# Interface edits in a nanobody against a Leptospira Knr4/Smi1-like protein

Target, a Knr4/Smi1-like domain-containing protein from Leptospira interrogans: MNITNIFKNVWTIQPGTNLNTIQKIESIFKVTFPEDYKQILLWSNGGEGKVGNRYLSLWKIEELVQFNEDYQIKKYIPEIVSIGTDGGEFCYAFDYRNNSNIPNFIEVPLGDLDSNSIVTLGDKMTLVLQTWIHF

Starting nanobody (VHH): QVQLVESGGGLVQPRGSLRLSCAASGFTISSYIMSWYRQAPGKEREMVSTIGRWGSFTNYSDSVKGRFTISRDNAKNTVYLHMNSLKPEDTAVYYCNADRLRGGPWGQGTQVTVSS

Structure prediction before any mutation:
Amino acid sequence: MNITNIFKNVWTIQPGTNLNTIQKIESIFKVTFPEDYKQILLWSNGGEGKVGNRYLSLWKIEELVQFNEDYQIKKYIPEIVSIGTDGGEFCYAFDYRNNSNIPNFIEVPLGDLDSNSIVTLGDKMTLVLQTWIHF
Amino acid sequence: QVQLVESGGGLVQPRGSLRLSCAASGFTISSYIMSWYRQAPGKEREMVSTIGRWGSFTNYSDSVKGRFTISRDNAKNTVYLHMNSLKPEDTAVYYCNADRLRGGPWGQGTQVTVSS
């Protein structure tokens, strides 16, 4: 599956990043980002668009450390790494509570940052996004 | 101190127009998604419109599509809501917020009243 087809005609495409920059941020968080997310970053470093009926805004890789602090993710749920928001109700994140190399893709309410409020969406970000397009 | 100040509300006749402003201080809006919400008496606060970080994406609730236009001026650290063809159903207190501040703080809002 071409990973960029999920975003065709809906994404505000940004210049892609590179593997060295991604690896630097992985080192800071002490995690491994999923390969599908890395491919998105290499194609478009951040961006925004309506995927199915959901608005998705993904942050630039260089913003992740500061934004996990600004959005108070690090303060309340330091075991996840947020990568973007829907612009209002939810952030979207990788959940590393069980494995620093193989996270689940999750959402958590921005108004209630609590590990008990985490909703697991799936184990592969791109498969989850594909369900938004078809449903 | 992070602060959002809404202004530009008032009393207006049906089919009238208003321009709301939201001035942010203590942070710069350029990195964040900005939204307008409204809350009518006895109702929950509801999303009205959202504008993306780069200004190329906007979204509107069904009740305001085609009548309201959101815009942002990052140099002035300000978000706008241009409201046209106003209806009595648009009567509410209007708030802006950044997605990073969804849990607060909120501003006091600005009252919009459309006479019936």

The target site includes a strand bearing Gly47 and Glu48, a helical face with Glu63, Phe67, Asp70 and Tyr71, and a stretch from Thr85 into the Gly87–Glu89 loop. The binder's CDR2 lies against the strand, while CDR1 and CDR3 share the helix and loop. Numbering is sequential along each chain and follows no antibody scheme. All structures and outcomes are computed, and none is confirmed by experiment.

## I33L and W54Y

Once I33L and W54Y are introduced, the predicted interaction between the starting binder and the target weakens. In CDR1, Leu33 keeps the isoleucine's contacts with target Tyr55 and Gly87 but loses Ser57. In CDR2, Tyr54 still rests on target Gln14, Gly47 and Glu48 and adds Thr12. Binder Asp99 and Arg102 also lose packing. Neither edit can be blamed alone, and the starting design remains the running best.

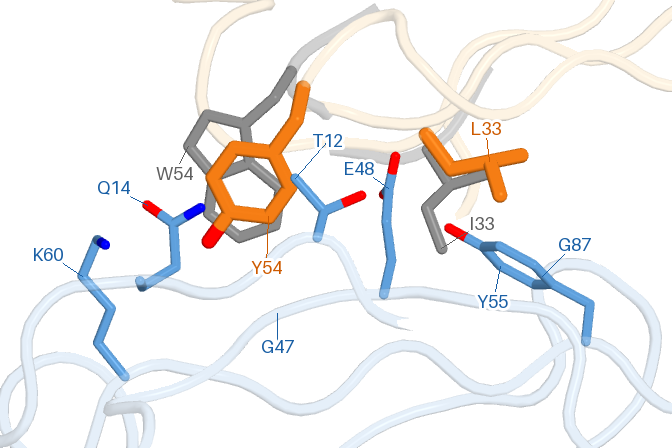
W54Y and I33L, with old side chains in gray, new ones in orange, and target residues including Gln14, Glu48, Tyr55 and Gly87 in blue. Throughout, dashed lines are the polar contacts of just the one model drawn; the description keeps to bonds found in a majority of the models.

## S31V, Y32M, T50V and D99M

S31V, Y32M, T50V and D99M in the binder are expected to lower affinity sharply. Binder Val31 still meets target Phe67, and binder Val50 only grazes target Gly87. Met32 in CDR1 gives up the tyrosine's packing on target Phe67 and Tyr71 and its hydrogen bond to Asp70. Met99 in CDR3 loses the bond to target Thr85. Either loss could contribute, and the candidate is dropped.

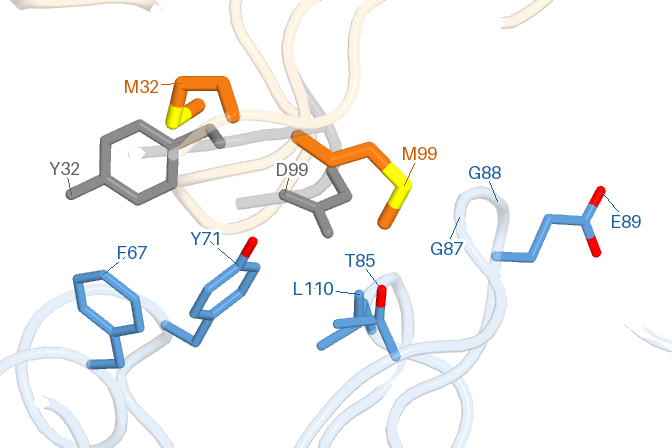
D99M and Y32M, with target Phe67, Tyr71, Thr85 and Gly87.

## W54F

Applied to the running best, W54F is predicted to be roughly binding-neutral. Binder Phe54 retains target Gln14, Gly47 and Glu48, adding Thr12 and a backbone hydrogen bond to Glu48, while binder Ser31 and Ser56 lose contacts. A smaller aromatic ring appears sufficient here, but the edit is not carried forward.

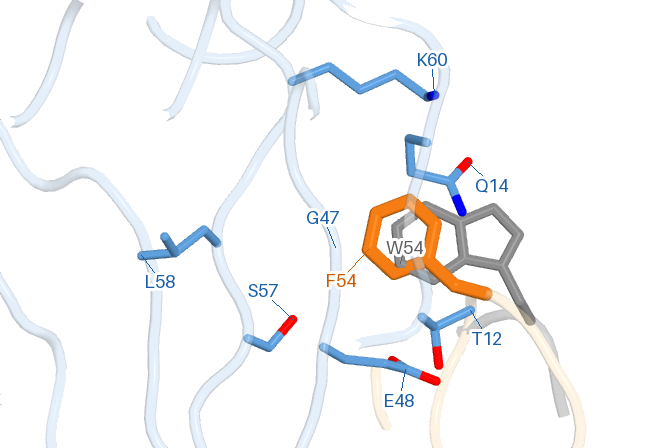
W54F beside target Thr12, Gln14, Gly47 and Glu48.

## D99F

With D99F introduced, the modelled interaction weakens. Binder Asp99 hydrogen-bonds to target Tyr71 and Thr85, whereas the phenylalanine bonds to Tyr71 only through its backbone and lies against target Gly87 and Gly88. Nonpolar packing apparently cannot replace a carboxylate that accepts hydrogen bonds, and Asp99 stays.

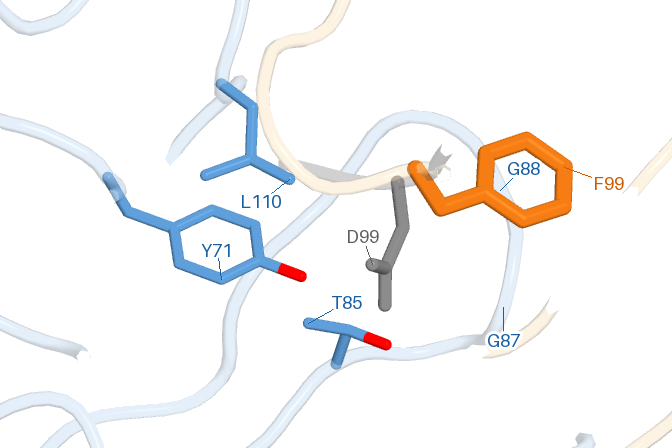
D99F among target Tyr71, Thr85, Gly87 and Gly88.

## S35Y and S56A

Together, S35Y and S56A are expected to lower affinity for the target. Binder Tyr35 preserves the hydrogen bond to the backbone of target Gly87 and adds packing there. Binder Ala56, lacking a hydroxyl, trades a hydrogen bond to target Thr12 for packing and a backbone bond to target Glu48. Ser31, Tyr32 and Ile33 in CDR1 all lose contacts, so crowding by the ring or the missing hydroxyl may be responsible. Neither edit is kept.

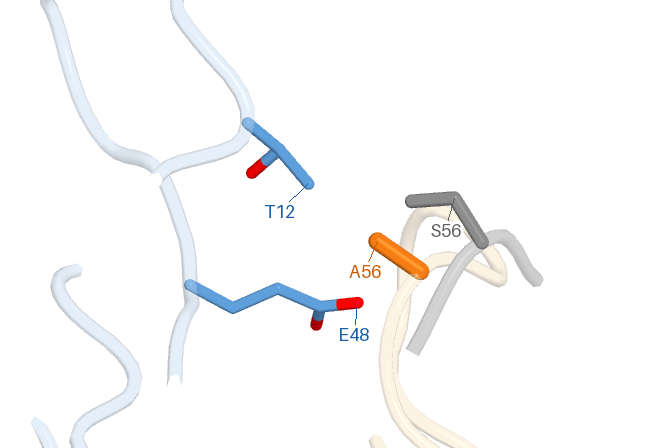
S56A next to target Thr12 and Glu48.

## S31A, I33D, G52L and D99S

Applied to the running best, S31A, I33D, G52L and D99S strongly disfavor predicted binding. The binder cannot be placed reliably, so its new contacts are unknown. The edits put a charge where binder Ile33 meets target Tyr55, add bulk at Gly52 in CDR2 and remove the Asp99 carboxylate from CDR3. Their effects cannot be separated, and all are discarded.

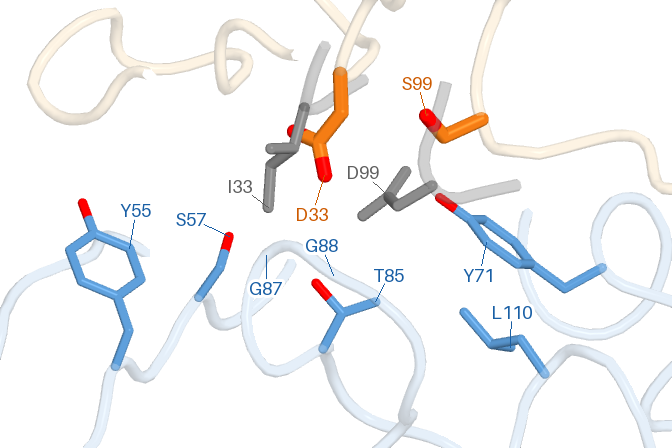
D99S and I33D, with target Tyr55, Ser57, Tyr71 and Thr85.

## L101N

Once L101N is introduced, the predicted interaction strengthens. Leu101 in CDR3 has no stable partner, but the asparagine lies against target Tyr71 and Leu110 and hydrogen-bonds to the backbone of Gly88. The binder shifts, bringing the backbone of its Gly55 and Ser56 to target Glu48 and its Arg102 to target Phe67, while its Tyr32 releases target Asp70 and Tyr71. An amide plausibly suits the target loop's exposed backbone better than a hydrocarbon does. This candidate becomes the running best.

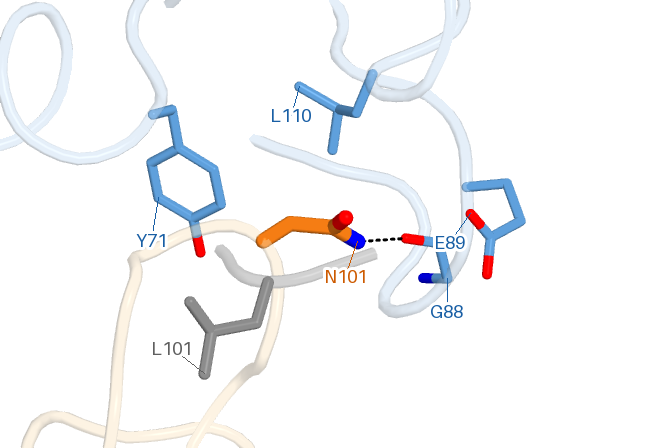
L101N near target Tyr71, Gly88, Glu89 and Leu110.

## G52P, G55E, F57L and R102Y

G52P, G55E, F57L and R102Y in the binder are expected to reduce affinity. Binder Pro52 packs against target Glu48, but binder positions 55 and 56 lose their backbone bonds to it, and binder Leu57 loses target Tyr55. The pose changes, with binder Tyr32 regaining the helix and binder Tyr102 lying on target Gly88, Glu89 and Leu110, without the arginine's salt bridge to Asp70. The polar losses may outweigh the gains, and the running best stands.

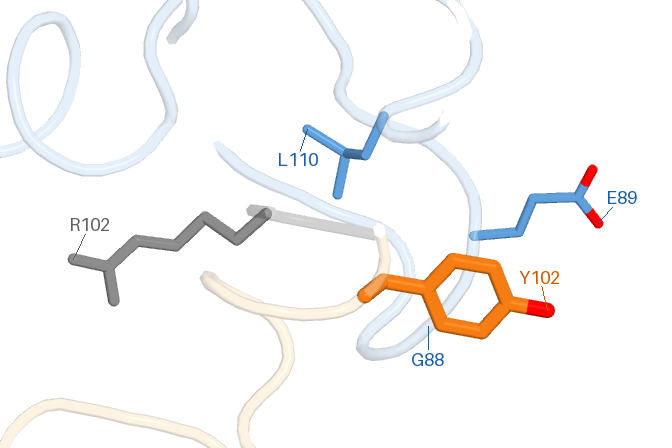
R102Y, with the old binder laid onto the new pose, beside target Gly88, Glu89 and Leu110.

## G52A and D99N

On the running best, G52A and D99N heavily disfavor modelled binding. Beforehand, binder Gly52 lightly brushes target Glu48 and Tyr55, and binder Asp99 hydrogen-bonds to target Tyr71. No dependable arrangement emerges afterward, so contacts cannot explain the decline. Both edits are set aside.

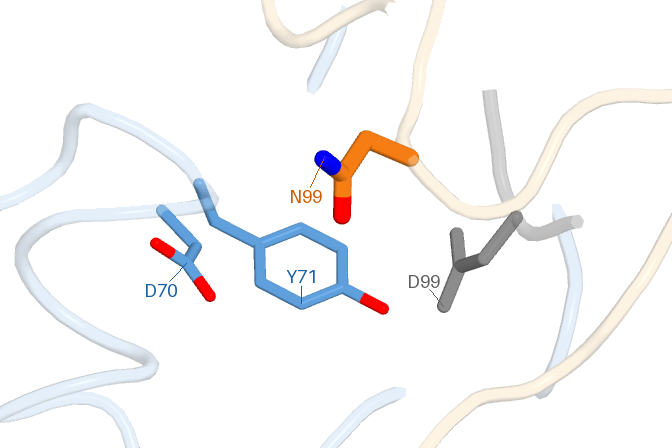
D99N with target Asp70 and Tyr71.

## S31L, I33N, S56T and F57Y

Once S31L, I33N, S56T and F57Y are introduced, the computed interaction strengthens. Binder Leu31 only skims target Phe67. Binder Asn33 turns the isoleucine's marginal contacts into a hydrogen bond to target Thr85 and packing on Gly87. Binder Thr56 keeps its bonds to target Glu48 and gains one to Thr12, while binder Tyr57 stays on target Tyr55 and adds a backbone bond to Glu48.

The pose shifts, returning binder Tyr32 to the helix at some cost to the contacts of binder Arg53 and Trp54. Better polar pairing is a likely reason for the gain, though no edit is isolated. All four enter the running best.

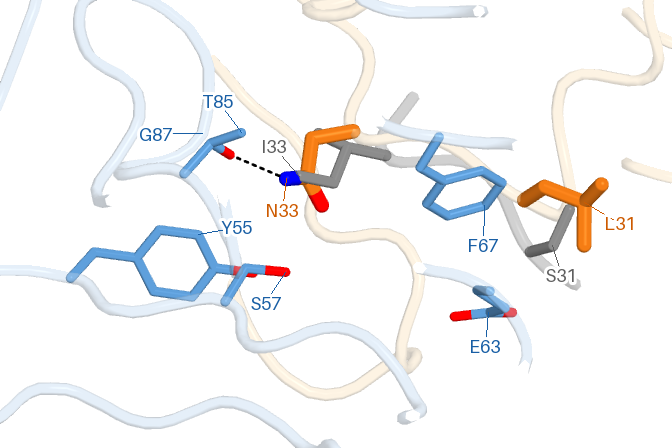
I33N and S31L, with target Tyr55, Phe67, Thr85 and Gly87.

## L31I and Y57R

L31I and Y57R are expected to lower affinity greatly, and the complex is too uncertain to show new contacts. Binder Leu31 is peripheral, whereas binder Tyr57 rests on target Tyr55. Exchanging that ring for a flexible cation is therefore the likelier cause, though this is unproven. The candidate is not retained.

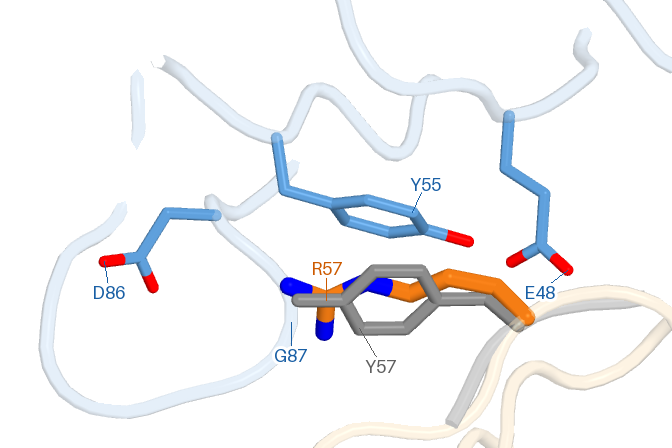
Y57R with target Glu48, Tyr55, Asp86 and Gly87.

## D99M

Applied alone to the running best, D99M strongly disfavors predicted binding. Binder Met99 touches target Glu89 and abandons the hydrogen bonds to target Tyr71 and Thr85. Binder Asn33 also loses its bond to Thr85, which suggests that the aspartate supports a shared polar network. A new salt bridge from binder Arg100 to target Asp70 does not compensate, and Asp99 stays.

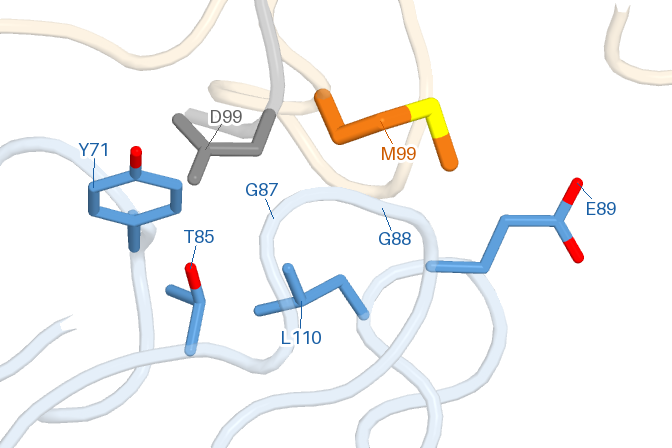
D99M among target Tyr71, Thr85, Gly87 and Glu89.

## N33Q

With N33Q in place, the modelled interaction weakens markedly. Binder Gln33 still bonds to target Thr85 and adds a bond to the Gly87 backbone, and binder Arg100 gains a salt bridge to target Asp70. However, binder Thr50 and Asp99 come away from Gly87. The longer side chain may displace its neighbors, although the contacts do not fully explain so large a drop. Asn33 is retained.

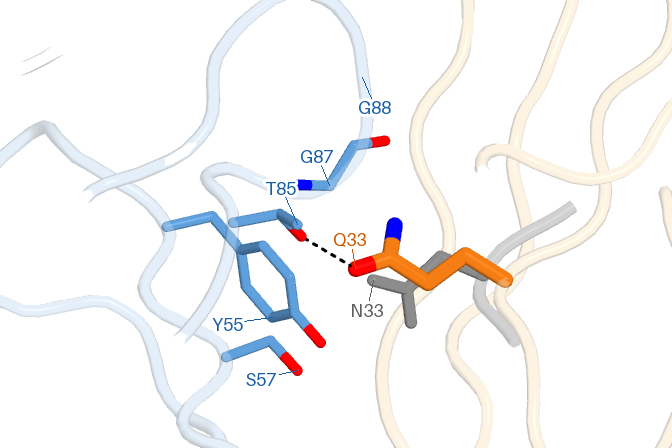
N33Q beside target Tyr55, Ser57, Thr85 and Gly87.

## D99N

D99N by itself is expected to lower affinity substantially. Binder Asn99 bonds to the backbone of target Gly88 instead of to Tyr71 and Thr85. Binder Arg102 loses target Leu110, while binder Arg100 again pairs with target Asp70. Because asparagine nearly matches aspartate in size, the carboxylate itself seems to matter. The running best is unchanged.

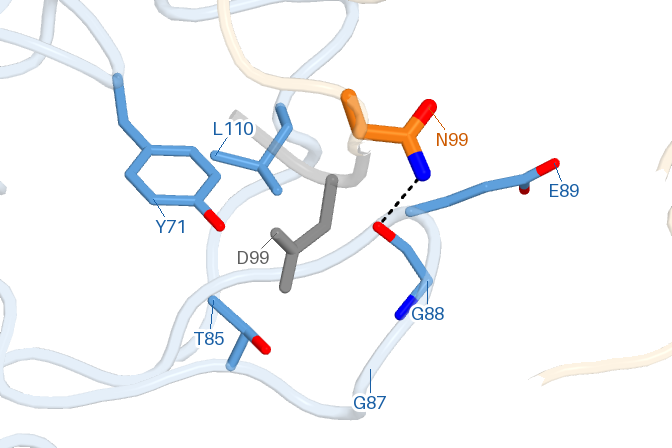
D99N among target Tyr71, Thr85, Gly87 and Gly88.

## I29V and T50R

Applied to the running best, I29V and T50R favor predicted binding. Binder position 29 makes no persistent contact before or after. Binder Thr50 merely rests on target Gly87, whereas the arginine hydrogen-bonds to that residue's backbone, extends over target Gly88 and forms a salt bridge with Glu89. Binder Trp54 and Gly55 also gain hydrogen bonds, to target Leu58 and Glu48 respectively. The contacts point to Arg50, although a contribution from Val29 cannot be excluded. Both edits are kept.

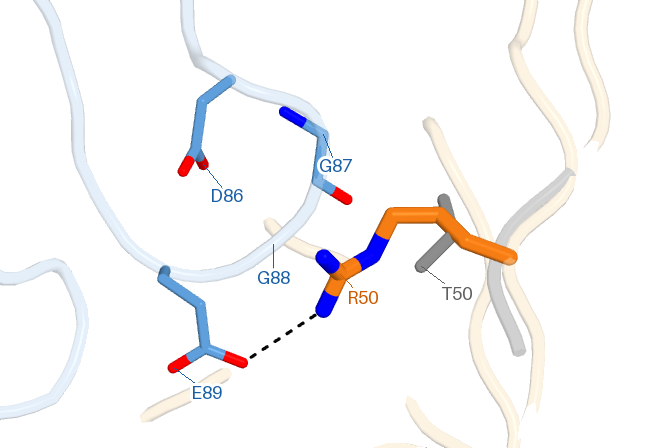
T50R beside target Asp86, Gly87, Gly88 and Glu89.

## I29V, S31L, I33N, T50R, S56T, F57Y and L101N combined

The overall best design carries these edits: QVQLVESGGGLVQPRGSLRLSCAASGFTVSLYNMSWYRQAPGKEREMVSRIGRWGTYTNYSDSVKGRFTISRDNAKNTVYLHMNSLKPEDTAVYYCNADRNRGGPWGQGTQVTVSS

Its interface is modelled with confidence, and its predicted binding is far better than that of the starting nanobody.

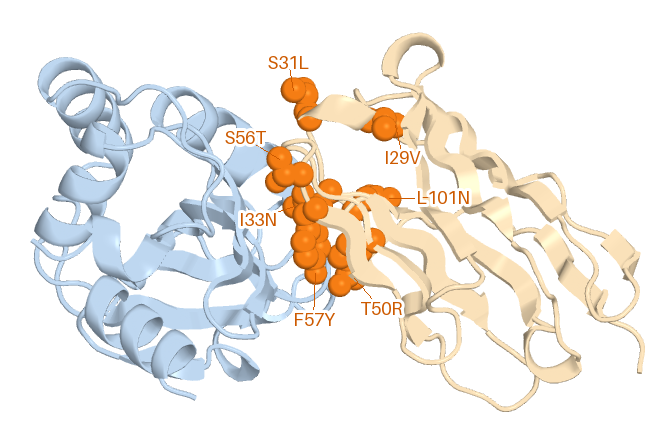
The whole final complex, with the target in pale blue, the binder in pale orange and the side chains that differ from the start as orange spheres.

## What the target wants from a binder

The predictions favor closely fitted polar side chains around target Tyr71 and Thr85–Glu89. The clearest preference is for binder Asp99, whose carboxylate bonds to target Tyr71 and Thr85. Binder Asn33 supplies a short amide for target Tyr55, Ser57 and Thr85, and binder Arg50 offers a long cation for target Glu89. Asparagine also outperforms leucine at binder position 101, although it is not among the main contacts of the final complex.

Aromatic residues flank this center in the favored design. Binder Tyr32 covers target Phe67 and Tyr71, binder Tyr57 meets target Tyr55, and binder Trp54 lies over target Gly47 and Glu48, where phenylalanine does about as well in the starting design. The backbone of binder residues 55–57 bonds to target Glu48, and the hydroxyl of binder Thr56 suits target Thr12 and Glu48. Binder Arg53 and Arg102 pair with target Glu63 and Glu89, respectively.

The predictions argue against replacing binder Asp99, even with asparagine, and against lengthening Asn33 to glutamine. Removing the rings at binder positions 32 and 57 or enlarging Gly52 also looks unfavorable, though that evidence comes only from combined edits.